Scientist: The target is glutathione S-transferase from Sphingomonas.

Target sequence: MLTFAPMVDSETTRLVLRHYGIPYVERDHLFGWVSLLTLLHGGYGAVPLVYRLGMRLTGPRPIVDRCDAALPAATRLVPVEPDLNRQVEADWKTFNGGMGADTAVFAYFHLLPARALMTPIFAAPVPPAEARLTPMVYPVLRFLFRTLLRLSPARATQAADNIRAAFDATDLRIADGRRYLCGDRLTLGDIALAAASAPLLQPAGYGAKMPPVDAMPDAIANFIGELRAHPTAAFVDRLYADAFGAATADAD

Starting minibinder: SYHLSPRERYLAARFKIFLLRIADMAKDDGGLSDEIKESLKHIVKHFADQEGLSDDYIRAMNEFIDSL

Predicted complex (target, then binder):
């Protein structure tokens, strides 16, 4: 898997591959560097890129669609039953599309200005040459994220409000003690919730490195503390502990 | 003028497309800052080293960055 390690879609892909029992090797790169290399070599700049079974799959959803098609309908992450399918597709849009974007906006807005804090976080998982390059190219990385995500104080505030609202709604939904968002069956919605919230919640088993919360700027550290007090946070912790498979390193 | 091989001219043309997109993204900031230009030159050097490209390639690309 070729990826930028802190991306929400990278974590979603890790969790999807773990669920299907697919061993993988992760090859992390700096965000702008991965996109540039892919473009220069005739790619499309999209990450994460997975090579498996003689195929190239970009992002978590194509992997789900291919793997589910090979499974009995009752065991799929995306159910075939119309009502349950509609619910899982709505959950996918809400958490992967909505909360995932809001998490990126909020986290990068508050963390990118902290160059000394974030430089080692970006550098740690990448090849040694890119790790040495990271301090020198941090201004380009920050510029790319600011521009592509349209980072601003107003968007960061709205992102936090949206995440809080999604946690409040999820708290009500799981209040009956249900095992998963849709009841007794693990679905793609559970993976999307977990992956989209993981950069903030930092559950055990989260696949990327983040700064310690106590080293973060107060605005993001306080918000993480608020989110961790929600029943949704304990639900996500339980999903990581009990519902997702373990990562298996591929020797190749 | 720099002495670029056919492969170096091809890769320079593609890298210039990327750099022009970065410059266009910076128009609302009043152009690329000197700090960002220096960072882009580090990226050029790293790419050239990885692909085995000449010092002429690096100098040509650095001159292009300075012109943005």
């Amino acid at each position: 898997m070729l990826t930028f390690a802190p991306m929400v879609d990278s974590e979603t892909t890790r969790l999807v591959l773990r669920h299907y029992g697919i061993p993988y090797v992760e090859r992390d790169h700096l965000f702008g560097w991965v996109s540039l290399l892919t473009l220069l070599h005739g790619g499309y700049g999209a990450v994460p890129l997975v090579y498996r079974l003689g195929m190239r799959l970009t992002g978590p959803r194509p992997i789900v669609d291919r793997c589910d098609a090979a499974l009995p309908a009752a065991t799929r992450l995306v159910p075939v039953e119309p009502d349950l399918n509609r619910q899982v597709e709505a959950d996918w849009k809400t958490f992967n599309g909505g909360m995932g974007a809001d998490t990126a906006v909020f986290a990068y807005f508050h963390l990118l200005p902290a160059r000394a804090l974030m430089t080692p976080i970006f550098a740690a998982p990448v090849p040694p040459a890119e790790a040495r390059l990271t301090p020198m190219v941090y201004p380009v990385l920050r510029f790319l994220f600011r521009t592509l995500l349209r980072l601003s104080p107003a968007r960061a505030t709205q992102a936090a409000d949206n995440i809080r609202a999604a946690f409040d709604a999820t708290d009500l939904r799981i209040a009956d003690g249900r095992r998963y968002l849709c009841g007794d069956r693990l679905t793609l919605g559970d993976i999307a919730l977990a992956a989209a919230s993981a950069p903030l919640l930092q559950p055990a088993g989260y696949g990327a490195k983040m700064p310690p919360v106590d080293a973060m700027p107060d605005a993001i550290a306080n918000f993480i503390g608020e989110l961790r007090a929600h029943p949704t946070a304990a639900f996500v912790d339980r999903l990581y502990a009990d519902a997702f498979g373990a990562a298996t390193a591929d020797a190749d | 003028s720099y002495h670029l091989s056919p492969r170096e001219r091809y890769l320079a043309a593609r890298f210039k497309i990327f750099l022009l997109r970065i410059a266009d993204m910076a128009k609302d900031d009043g152009g690329l800052s000197d700090e960002i230009k220096e960072s882009l030159k580090h990226i050029v050097k790293h790419f050239a080293d990885q692909e085995g490209l000449s010092d002429d390639y690096i100098r040509a690309m650095n001159e292009f960055i300075d012109s943005l």

All structures and outcomes here are computed predictions, and none comes from an assay.

How does the first mutant, S39D/F47Y, fare?

Colleague: It ranks far lower than the starting design, which stays the parent. In the parent's second helix, S39 hydrogen-bonds to the backbone of target M136 and lies against V140, while F47 rests on target W33 and L40. The mutant has no reliably predicted pose, so its contacts can't be read. A charge and a hydroxyl may both be costly beside such greasy residues, but either could be responsible.

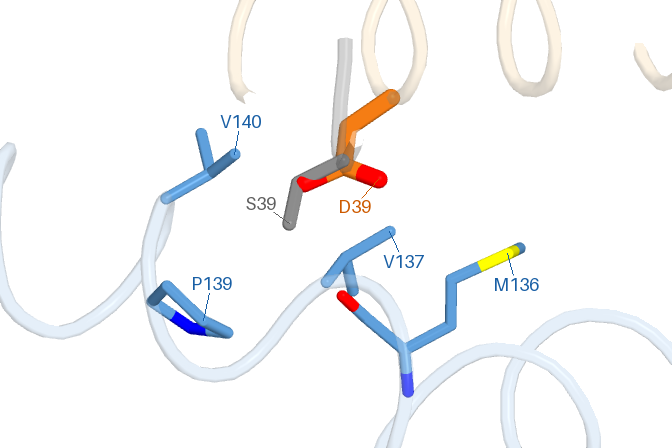
S39D is shown near target M136, V137, P139 and V140, with the old side chain gray, the new one orange and target residues blue. Each close-up shows one of several predicted models, with close polar atoms joined by dashes; the text counts only contacts that most of the models share.

Scientist: What about L40A/F47L, in the same helix?

Colleague: That ranks lower and is dropped. Binder L40 sits against target V140, which alanine hardly reaches. Leucine at 47 keeps the phenylalanine's partners, target W33 and L40. The lost packing at binder position 40 is the likelier cause, though neither substitution is tested alone.

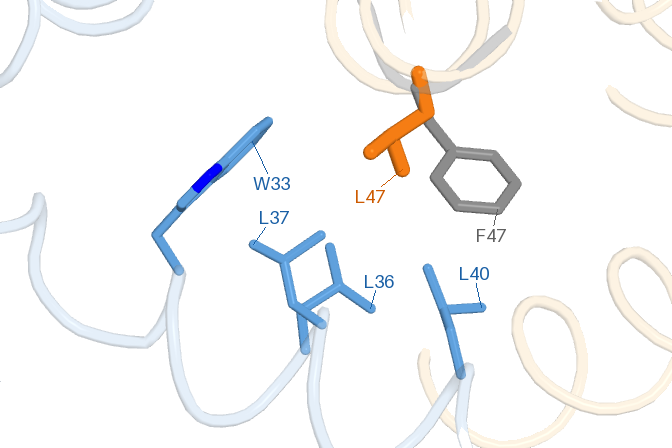
F47L is shown with target W33, L36, L37 and L40.

Scientist: And M25Q/F47M?

Colleague: The parent stays, because this mutant ranks lower. M25, in the binder's first helix, nestles among target F143, L144, T147 and L148. Glutamine keeps F143 and hydrogen-bonds to T147, but loses both leucines. Methionine at 47 holds target W33 and trades L40 for L37, and binder I22 picks up F143. A polar amide plausibly suits that hydrophobic patch poorly, although the change at 47 may contribute.

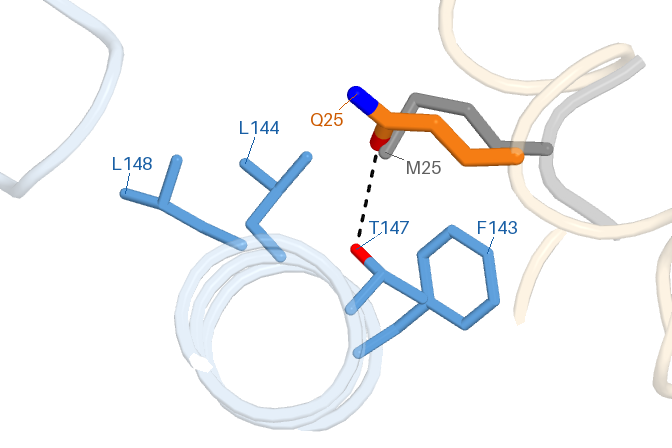
M25Q is shown with target F143, L144, T147 and L148.

Scientist: What does L11Y do?

Colleague: It ranks higher and becomes the parent. L11, in the first helix, has no lasting contact with the target, whereas tyrosine lies against target L40 and H41. The longer, flat side chain apparently spans a gap that leucine leaves open. As the only substitution, it can take the credit.

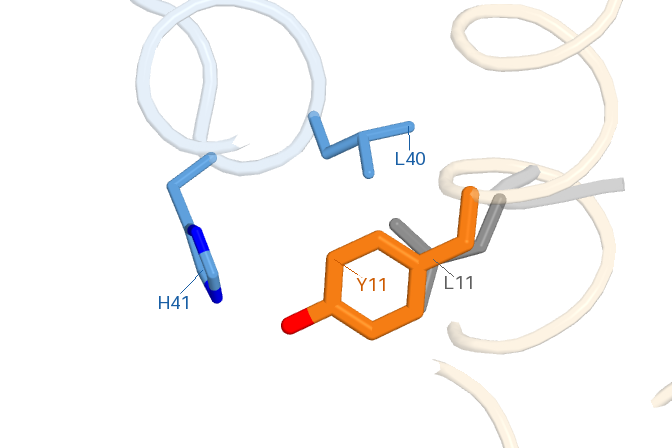
L11Y is shown with target L40 and H41.

Scientist: How does M25L compare with that parent?

Colleague: It ranks lower, so methionine stays. Leucine still touches target F143, T147 and L148, but loses L144, as glutamine did. Being hydrophobic is evidently not enough here. I infer that methionine's long, flexible, nonpolar chain fits the patch in a way that neither a branched chain nor an amide can.

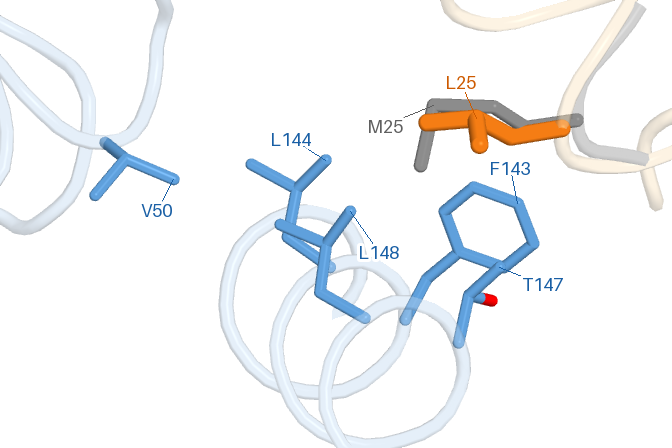
M25L is shown with target V50, F143, L144, T147 and L148.

Scientist: What happens with R14E/F18Y, both in the first helix?

Colleague: This pair ranks lower and isn't kept. Binder R14 hydrogen-bonds to the backbone of target L39 and G43 and leans on L40 and G42. Glutamate, which is shorter and cannot donate those bonds, makes no stable contact. Tyrosine at 18 retains target L36 and adds a hydrogen bond to the backbone of G32. Elsewhere, binder F15 shifts from target L40 to L36, and binder I43 and F47 gain contact with W33. Losing the arginine probably outweighs these gains, but the pair can't be separated.

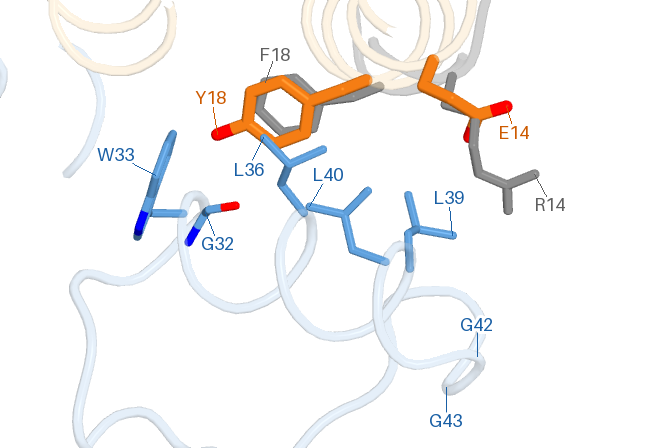
R14E and F18Y are shown with target G32, W33, L36, L39, L40, G42 and G43.

Scientist: And F15W/D29N?

Colleague: Far lower is where that one ranks, so the parent is unchanged. Tryptophan at 15 touches target L36 as well as the L40 that phenylalanine reaches. Further along the first helix, D29 forms a salt bridge with target R146, and neutral asparagine loses its hold on the target. The missing charge pair is the visible loss, though the bulky tryptophan could also fit badly.

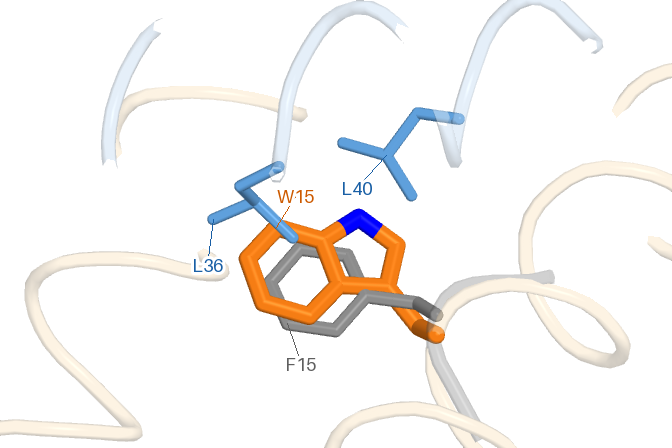
F15W is shown with target L36 and L40.

Scientist: What of H46F/F47I, neighbours in the second helix?

Colleague: They rank higher, and both go into the new parent. Phenylalanine at 46 meets the same target residues as histidine, W33, A129 and L133. Isoleucine at 47 touches target W33 and L40, where the parent's phenylalanine touches L37 and L40. Meanwhile binder Y11 gains a hydrogen bond to target H41, F15 gains target L36, and R14 loses its bond to the L39 backbone. A nonpolar ring may suit the hydrophobic site at 46 better than histidine does, but the gain belongs to the pair.

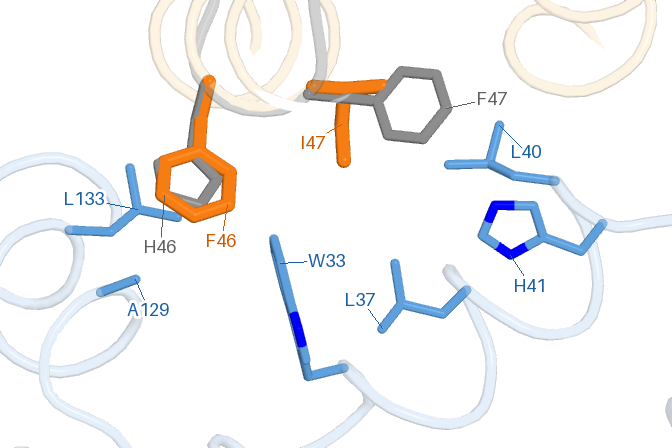
H46F and F47I are shown with target W33, L37, L40, H41, A129 and L133.

Scientist: How about Y10W/F15M/I36L/D56N?

Colleague: The mutant ranks higher, and all four substitutions are carried forward. At binder position 10, the backbone hydrogen bond moves from target G42 to L40. Methionine at 15 keeps target L40 but gives up L36. In the second helix, leucine at 36 keeps target F143 and exchanges P139 for V140, which binder I43 now also touches. Position 56, in the third helix, stays off the interface. Closer packing around V140 may help, but these contacts single out no cause.

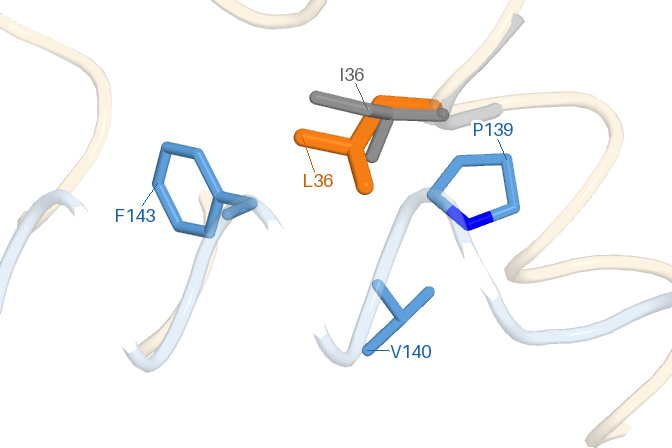
I36L is shown with target P139, V140 and F143.

Scientist: Where does R14Y/M25A/S39T/L40Y land?

Colleague: It ranks far lower and is discarded. No dependable pose is predicted, so I can only describe what is replaced. Binder R14 lies along target L39, L40 and Y44, and M25 fills the patch from F143 to L148. Binder S39 bonds to the backbone of target M136 and touches P139, and binder L40 covers V140. Alanine probably leaves a hollow, while threonine and the tyrosines may crowd their sites, but the blame can't be divided.

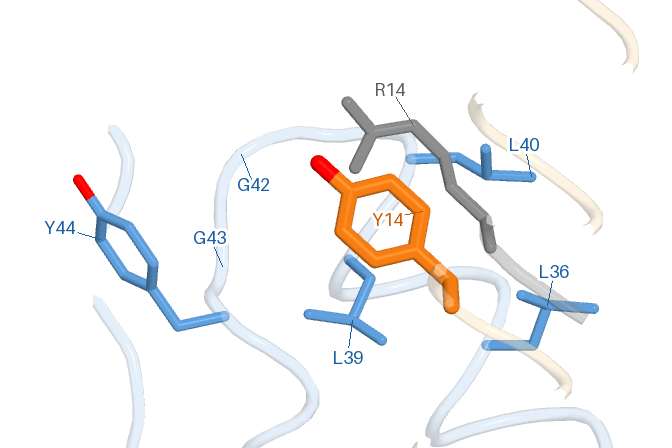
R14Y is shown with target L36, L39, L40, G42, G43 and Y44.

Scientist: And E35Q/F46I, in the second helix?

Colleague: The parent holds, with this mutant ranking far lower. Glutamine at 35 still touches target P139, but lacks glutamate's charge and loses the salt bridge to R115. Isoleucine at 46 keeps target W33 and L133 but no longer reaches A129. Either loss could matter. As with D29N, a large drop accompanies the removal of an acid facing an arginine, though again another substitution comes with it.

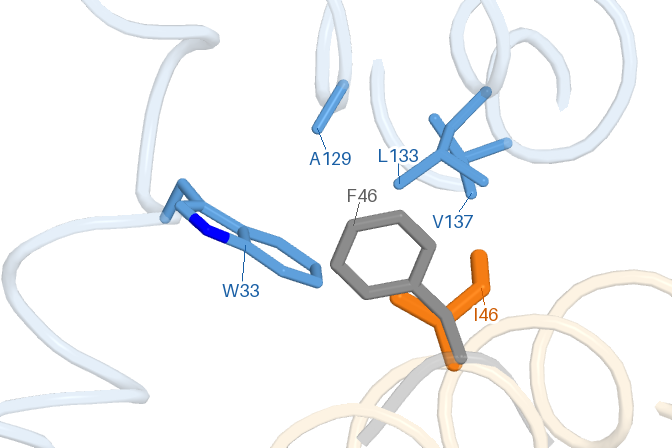
F46I is shown with target W33, A129, L133 and V137.

Scientist: What does E8D/D29E give?

Colleague: It ranks about level with the parent and isn't adopted. Binder position 8, early in the first helix, has no persistent target contact with either acid. Glutamate at 29 preserves the salt bridge to target R146 and also touches F143, with no evident benefit.

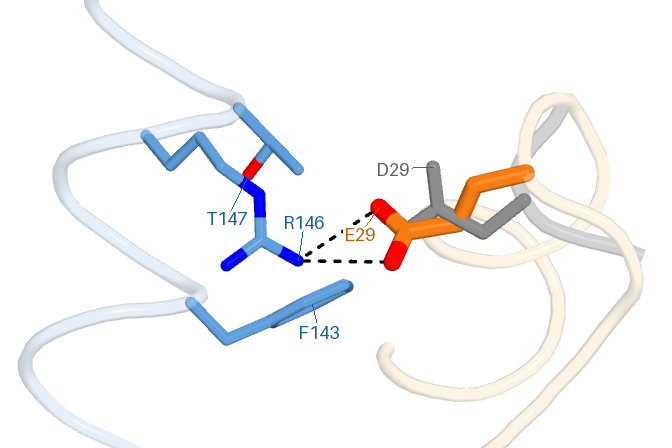
D29E is shown with target F143, R146 and T147.

Scientist: And E8D/A13P?

Colleague: The ranking is essentially unchanged, and so is the parent. Neither binder position engages the target before or after. Proline usually disrupts a helix, so its tolerance at 13, within the first helix, is surprising, and the contacts don't account for it.

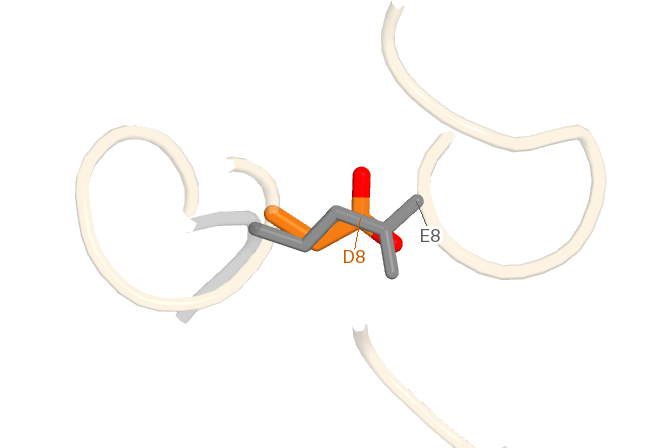
E8D is shown, with no target residue near enough to be drawn.

Scientist: What about D29E alone?

Colleague: It ranks about the same, so aspartate remains. The salt bridge to target R146 survives, this time without the F143 contact. Either acid serves, which suggests that charge matters more here than length.

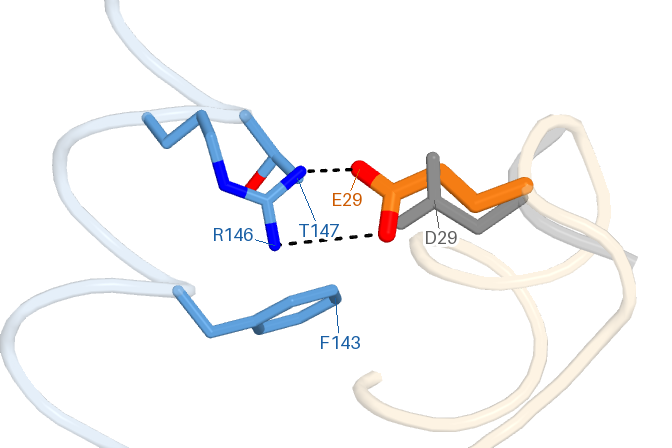
D29E is shown with target F143, R146 and T147.

Scientist: And R59K?

Colleague: It ranks on a par with the parent and is left out. Binder position 59, in the third helix, makes no sustained contact as arginine or lysine. The swap also preserves the charge, so little change makes sense.

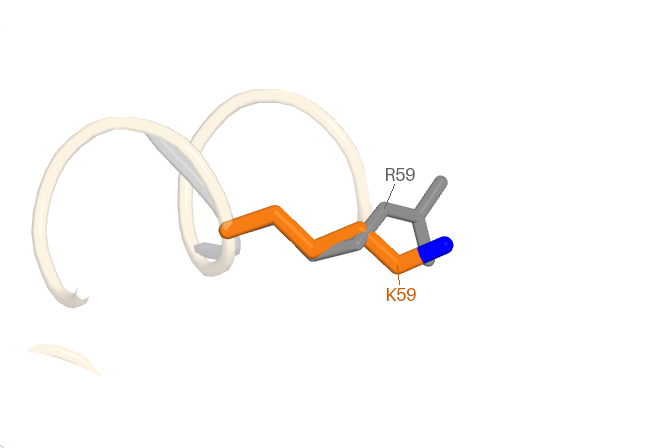
R59K is shown, with no target residue close enough to appear.

Scientist: Which design is best overall?

Colleague: The one carrying Y10W/L11Y/F15M/I36L/H46F/F47I/D56N. It ranks far higher than the start, and its interface is predicted with confidence.

Final sequence: SYHLSPRERWYAARMKIFLLRIADMAKDDGGLSDELKESLKHIVKFIADQEGLSDNYIRAMNEFIDSL

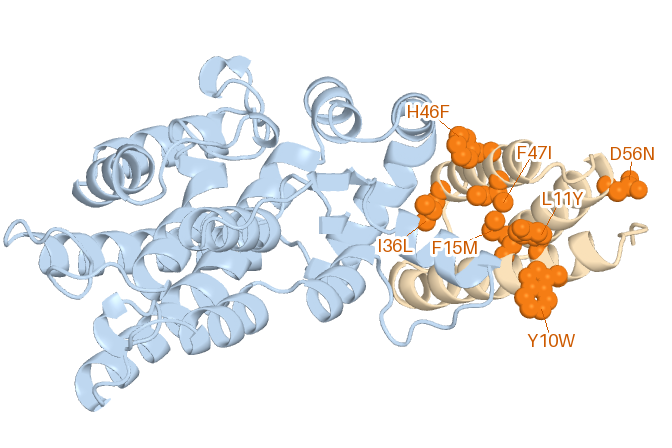
The whole final complex is shown with the target pale blue, the binder pale orange and the side chains that differ from the start as orange spheres.

Scientist: So what does this target want from a binder?

Colleague: The predictions favor two helices laying mostly nonpolar side chains across a hydrophobic surface. On the binder's first helix, the clearest preferences are tyrosine at 11, reaching target L40 and H41, and methionine at 25, against F143, L144, T147 and L148. Binder W10, R14, M15, I17 and F18 line the target's stretch from L36 to Y44, while I22 and A26 add cover on F143.

On the second helix, they favor aliphatic residues at 36, 40 and 43 around target V140, and a small serine at 39 bonding to the M136 backbone. Phenylalanine at 46 and isoleucine at 47, supported as a pair, cover target W33 and its neighbours. Acids belong opposite the target's arginines, with aspartate or glutamate at 29 for R146 and glutamate at 35 for R115.

Avoid leucine at 25. On the weaker evidence of combined substitutions, also avoid neutralizing those acids, replacing R14, shrinking the side chains at 25, 40 or 46, or putting polar groups or extra bulk into the hydrophobic contacts. Conservative swaps off the interface, as at binder positions 8 and 59, offer no predicted gain in binding.